The starting design was a 63-residue minibinder that laid two helices against L-threonylcarbamoyladenylate synthase from Mycoplasmoides. All structures and binding outcomes described here were computed, and none was measured.

Target sequence: MQVYEPNEIDEIVYELKSGRAILIETDTQIGIVSIDPKLIYFLKKRPKHKKLIRFISDPYQVKTKNKLFYQLANHFWPGQITLIVNKIAYRIPNHPILLQILKQVNFLYSSSANISSMKPLENTLEAFSIKHFVRNEIDLVIVNGKSNSSIPSTIFNVDSGKIIRKGNMYNELVNFLKENGIKYDENLQKTI

Starting binder sequence: MSEEEKKREEMKKIIKEAFEEVKELYKEFDASGPSEGSEEFEEFYQKITKVVADAYNKFEKLR

Here is the predicted structure of the unmutated complex.
């Protein structure tokens, strides 16, 4: 299994464009990112009805007329808030290596690197302890890094006003919504 | 070879040896066929975890 240092941006982008997923440090949990969403579903054994988050580098990559989306994006991004608009989840991660990669690709599909019912990864070399990743080494490369938080992003659906997941920056999101008179629903729901 | 290049080559060697050992452990595990949740499964998983932890510790000393 190939392992890169974070500063090897061109090599990482080449691997992404060659049809590999990247296991990489994010500003939250360790993530799996790819240009091809099928590869993430395969590597994670993720149910296909569960949607992925799109990592982007600029709010204007989202083509929407929803002013609330841009108000929230301009305030929280780069950061640990995921915004759903038109049934698509987006985030600009607050991570300099990811931002450099995202400037060389349009966007990346992303998910946490954690396998359901397993302990979250503390560093990216722990991927070697995941049998499914080792068996599929041709589809996966590793970028050396660590977990920056065991808590994922907070997810807010801009169209419905629903908080889908309580995670990082939850209190800051709620305070911002209240201060700006934006209606919201705090009931927990499954993420996408 | 520069000091930086020697350090990078040693880091690559540590990772490569760890991954080759992990692959051999998984081949041995697949050949024996222990069921998930058995003591034999847990013993193999502990061996893999130790290889990874030892490699990570060696790697971190070089950073």
């Amino acid at each position: 299994m190939q392992v890169y240092e974070p500063n090897e941006i061109d090599e990482i982008v080449y691997e992404l464009k060659s049809g590999r997923a990247i296991l990489i440090e994010t500003d939250t949990q360790i993530g799996i990112v790819s240009i091809d969403p099928k590869l993430i579903y395969f590597l994670k054994k993720r149910p296909k009805h569960k949607k992925l988050i799109r990592f982007i580098s600029d709010p204007y990559q989202v083509k929407t007329k929803n002013k609330l989306f841009y108000q929230l994006a301009n305030h929280f991004w780069p950061g640990q808030i995921t915004l759903i608009v038109n049934k698509i989840a987006y985030r600009i991660p607050n991570h300099p290596i990811l931002l450099q990669i995202l400037k060389q690709v349009n966007f990346l599909y992303s998910s946490s690197a954690n396998i359901s019912s397993m302990k979250p990864l503390e560093n990216t070399l722990e991927a070697f302890s995941i049998k499914h990743f080792v068996r599929n080494e041709i589809d996966l490369v590793i970028v050396n890094g660590k977990s920056n938080s065991s808590i994922p992003s907070t997810i807010f659906n801009v169209d419905s006003g629903k908080i889908i997941r309580k995670g990082n920056m939850y209190n800051e999101l709620v305070n911002f919504l209240k201060e700006n008179g934006i209606k919201y629903d705090e009931n927990l729901q499954k993420t996408i | 070879m520069s000091e930086e290049e020697k350090k990078r080559e040693e880091m690559k060697k540590i990772i490569k040896e760890a991954f080759e050992e992990v692959k051999e452990l998984y081949k041995e595990f697949d050949a024996s066929g222990p069921s998930e949740g058995s003591e034999e499964f847990e013993e193999f998983y502990q061996k893999i975890t130790k290889v990874v932890a030892d490699a990570y510790n060696k790697f971190e000393k070089l950073r």

On binder helix 1, I15, F19 and V22 covered a hydrophobic patch formed by target M1, V3, L125, F128 and V134. Binder Y26 hydrogen-bonded to the target backbone, while salt bridges joined binder K23 to target E137 and binder D30 to target K131 and R135. Helix 2 placed V52 against target E126 and F128, and F59 against target N144. This design served as the first lead.

The variant R8Q/Y26W/V52I scored level with the starting design and was not kept. Binder W26 still lay against target K131 and V134 but lost the tyrosine's hydrogen bonds to the backbone of S129 and K131. The larger I52 added contacts with target L125 and S129, possibly offsetting that loss. Position 8 had no steady partner before or after.

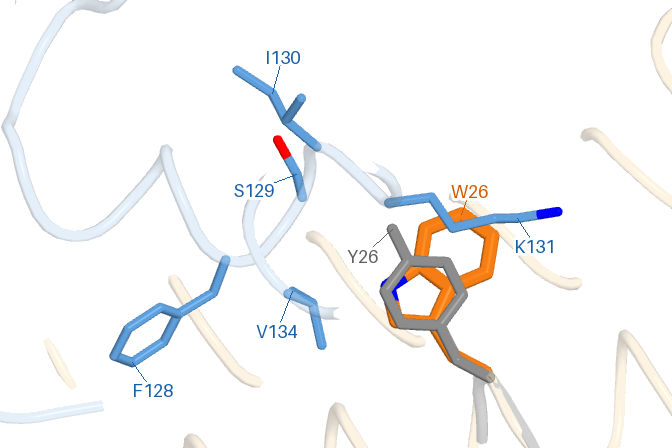
Binder Y26W near target S129, K131 and V134, with the old side chain gray, the new one orange and target residues blue. In every panel, a dashed line is a polar contact in that particular model; the discussion ignores those that don't recur across predictions.

F19E/V22A/D30E was strongly disfavored by the calculation. No reliable binding pose emerged, so new contacts could not be assigned. Charging position 19 and shortening position 22 plausibly stripped the hydrophobic cover from target F128 and V134, although the mutations were not separated.

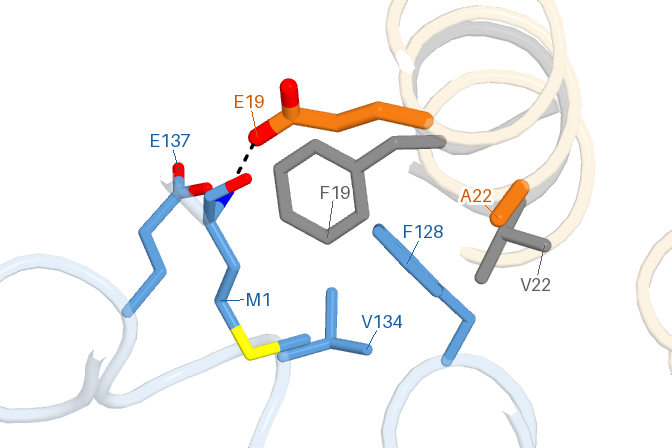
Binder F19E and V22A with target M1, F128, V134 and E137.

V52Y scored far below the current lead. The tyrosine touched target E126, F128 and S129, but binder I15 lost target F128 and binder Y56 lost target N123. The ring was probably too bulky for this site, and new salt bridges elsewhere did not compensate.

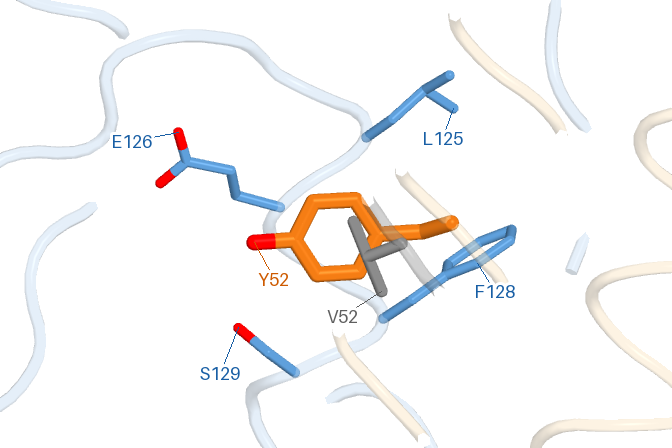
Binder V52Y beside target L125, E126, F128 and S129.

Y26W/V52I left the modelled interaction essentially unchanged, and the starting design remained the lead. Here W26 hydrogen-bonded to the backbone of target F128, while I52 again reached target L125 and S129. The pair appeared to exchange one workable set of contacts for another.

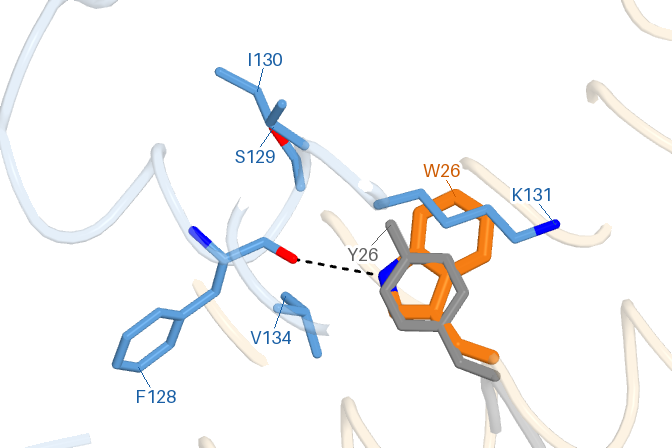
Binder Y26W with target F128, S129, K131 and V134.

With M11R/F19R/K23R, the modelled interaction became much weaker. Binder R11 gained a salt bridge to target E5, and R23 preserved the one to target E137. R19, however, kept only target F128 from the phenylalanine's contacts, losing M1, V134 and E137. Placing a charge on the hydrophobic patch was the likeliest cause.

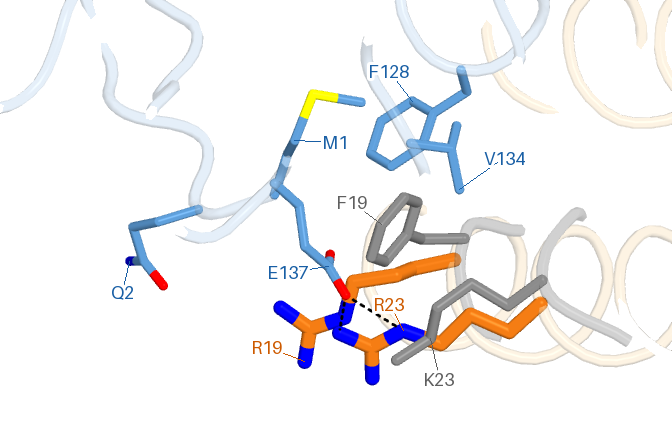
Binder F19R and K23R near target M1, F128, V134 and E137.

I15T/Y26W/V52I outperformed the starting design in silico and became the current lead. Binder T15 retained the isoleucine's contacts with target V3, L125 and F128 and added a hydrogen bond to N144. Binder R8 and M11 also settled against target E5, and K12 against target V3. W26 and I52 made the same contacts as in the neutral Y26W/V52I variant, which pointed to I15T as the source of the gain in this background. Threonine presumably suited the edge of the patch by offering both a methyl group and a hydroxyl.

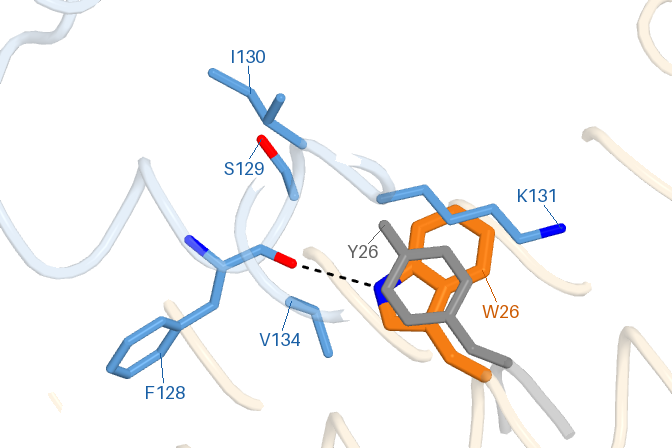
Binder Y26W alongside target F128, S129, K131 and V134.

I52M underperformed the new lead in silico by a wide margin. Methionine kept target L125 and F128 but gave up E126 and S129, and binder K12 lost target V3 and Y4. Together with V52Y, this suggested that the site preferred a compact, β-branched side chain to a long or bulky one.

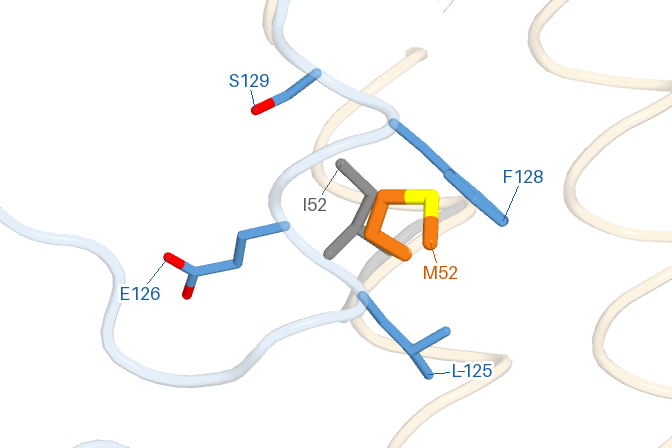
Binder I52M with target L125, E126, F128 and S129.

F19V scored below the current lead. Valine touched only target F128, whereas phenylalanine had also spanned M1, V134 and E137. Hydrophobicity alone therefore seemed insufficient without the reach of the aromatic ring.

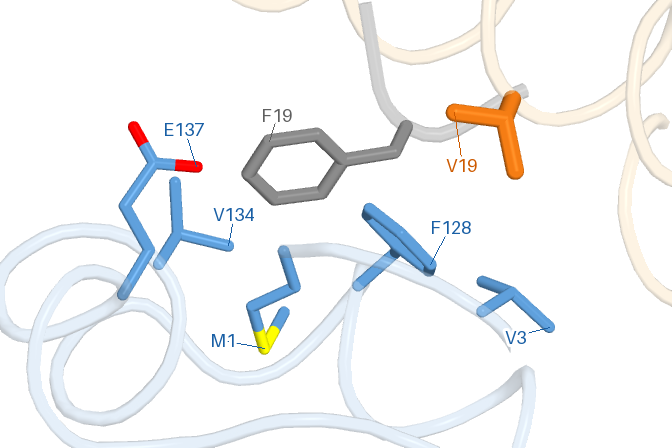
Binder F19V among target M1, V3, F128, V134 and E137.

R8Q/M11R was favored by the calculation and was carried forward as the current lead. Binder Q8 stayed against target E5 and formed a hydrogen bond to N7, which the arginine had merely touched. R11 added a salt bridge to target E5, where methionine had offered only packing. Both changes plausibly suited this polar, acidic loop, but neither was tested alone.

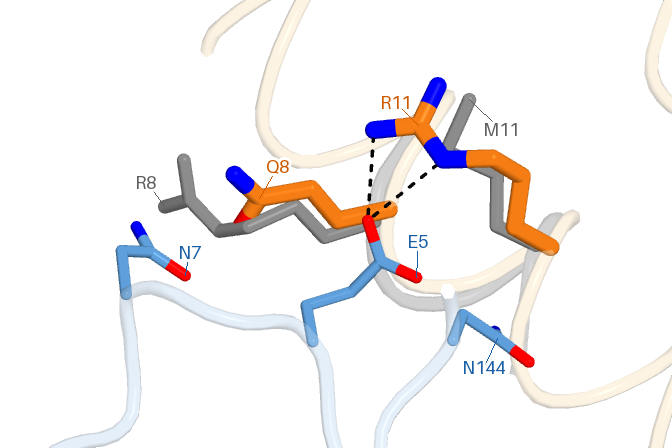
Binder R8Q and M11R near target E5, N7 and N144.

The modelled interaction weakened with Q8R/W26F/I52V. Binder R8 made no lasting contact, so the hydrogen bond to target N7 disappeared. F26 remained on target K131 and V134 but, lacking the indole NH, could not bond to the F128 backbone. V52 no longer reached target S129. Any of these losses could have contributed.

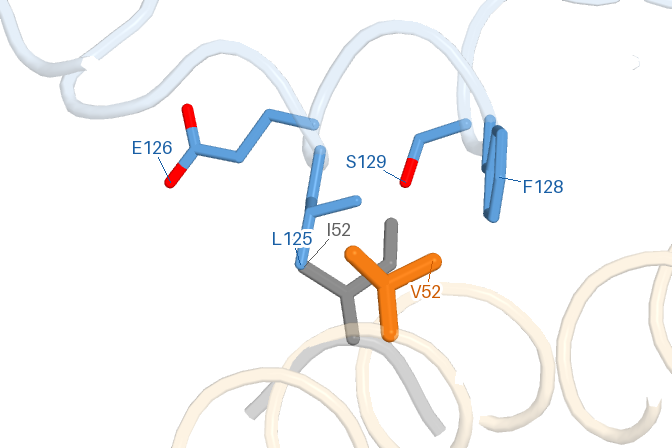
Binder I52V beside target L125, E126, F128 and S129.

L25I/D30E scored about the same as the current lead and was not adopted. Binder position 25 did not steadily engage the target with either side chain. E30 kept the salt bridge to target R135 but lost the one to K131, suggesting that one bridge could suffice here.

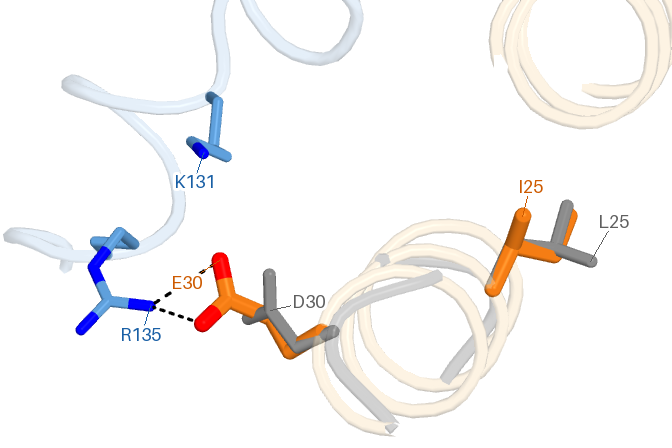
Binder D30E and L25I with target K131 and R135.

The calculation heavily disfavored F19I/W26S. Binder I19 reached only target F128, and S26 lost the tryptophan's backbone hydrogen bond along with its contacts to target K131 and V134. The binder also shifted, separating its T15 from target L125. Removing both large rings probably left helix 1 without enough surface to hold its position.

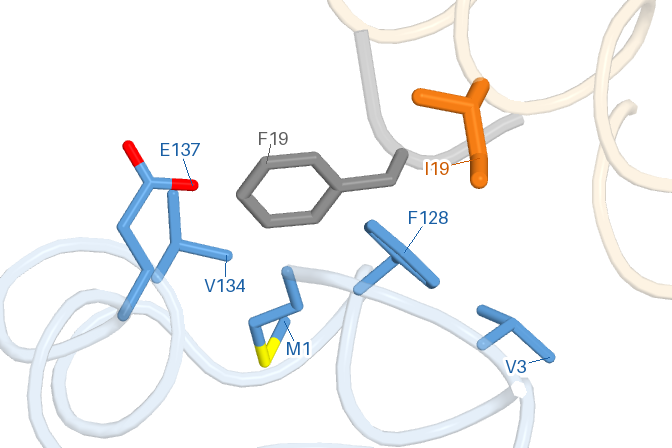
Binder F19I among target M1, V3, F128, V134 and E137.

R11E/V22S made no clear difference in silico, so the current lead stood. Binder E11 replaced the salt bridge with a like charge near target E5, while S22 still touched target F128. New contacts from binder A18 to target F128 and from binder W26 to target S129 may have compensated, but the contacts did not fully explain this tolerance. The salt bridge at position 11 appeared dispensable.

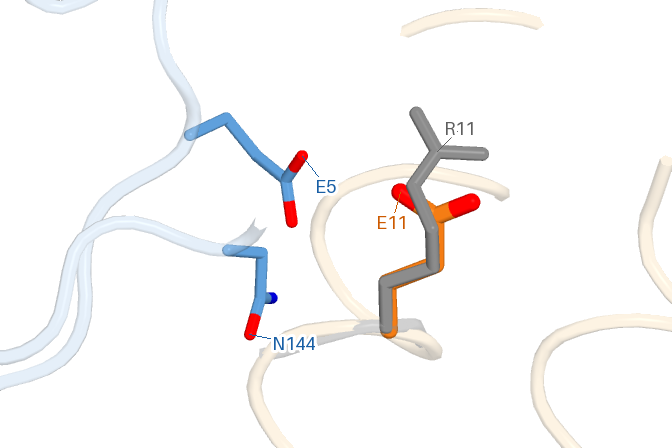
Binder R11E near target E5 and N144.

F59M strengthened the modelled interaction and became the current lead. Methionine kept the phenylalanine's contact with target N144 and also reached L125, although binder A55 and Y56 lost their contacts with that leucine. The flexible chain may have fitted this edge of the hydrophobic patch better than a rigid ring.

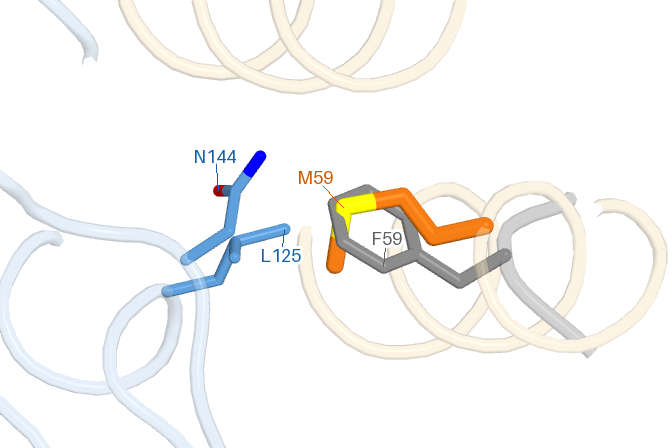
Binder F59M beside target L125 and N144.

D30E alone scored on a par with the new lead and was not retained. Glutamate preserved the salt bridges to target K131 and R135 and also rested against K131. These long, flexible basic side chains could apparently accommodate either acid.

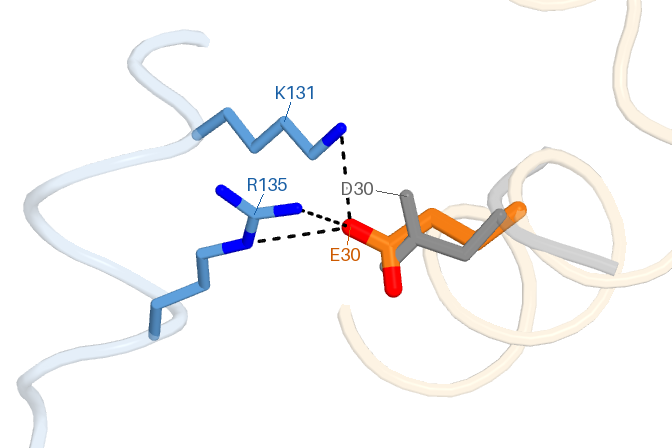
Binder D30E with target K131 and R135.

D30E/P34K was neither favored nor disfavored by the calculation, leaving the lead in place. Binder E30 held both salt bridges, and loop position 34 made no steady target contact as proline or lysine. A new salt bridge from binder E36 to target K131 brought no evident benefit.

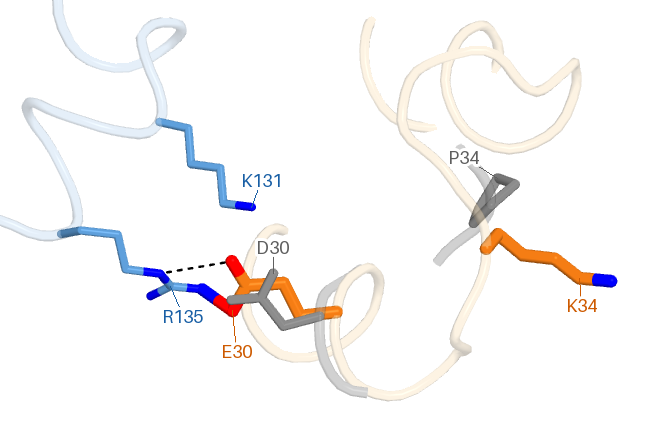
Binder D30E and P34K shown with target K131 and R135.

D30E/E36D roughly matched the current lead in silico and was set aside. Binder E30 again paired with target K131 and R135, and neither acid at loop position 36 had a stable partner. Binder W26 lost its hydrogen bond to the target F128 backbone without apparent cost.

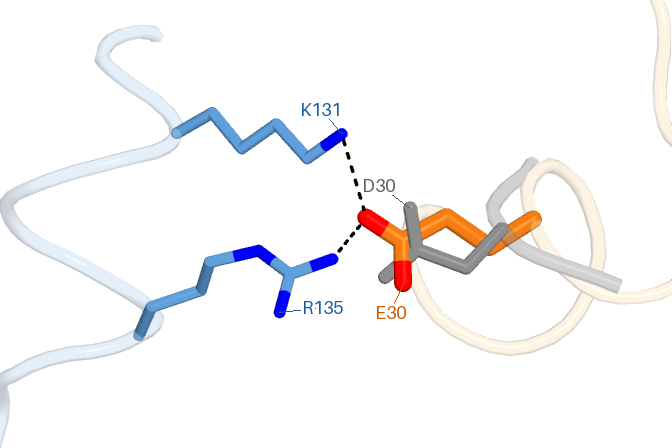
Binder D30E near target K131 and R135.

The best design overall carried R8Q/M11R/I15T/Y26W/V52I/F59M. It scored far above the starting design, and its interface was predicted with confidence.

Final binder sequence: MSEEEKKQEERKKITKEAFEEVKELWKEFDASGPSEGSEEFEEFYQKITKVIADAYNKMEKLR

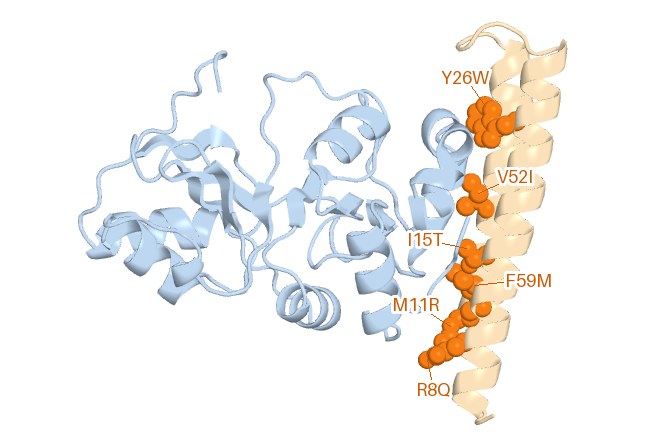
The final complex, with the target pale blue, the binder pale orange and side chains that differ from the start as orange spheres.

The predictions favored a binder that closely covered the hydrophobic patch around target L125, F128 and V134. That core called for phenylalanine at binder position 19, a compact β-branched valine or isoleucine at 52, and a large ring able to donate a hydrogen bond at 26, where tyrosine and tryptophan both served. At the edge near target L125 and N144, the calculation preferred a small hydrogen-bonding threonine at 15 and a flexible methionine at 59.

Around the core, binder Q8 and R11 were favored as a pair against target E5 and N7, although the positive charge at 11 did not seem essential. Binder K23 paired with target E137, and either acid at 30 suited target K131 and R135. Mutations at binder positions 25, 34 and 36 brought no predicted gain. The predictions argued against small or charged residues at 19, tyrosine or methionine at 52, and removing the rings at 19 and 26 together.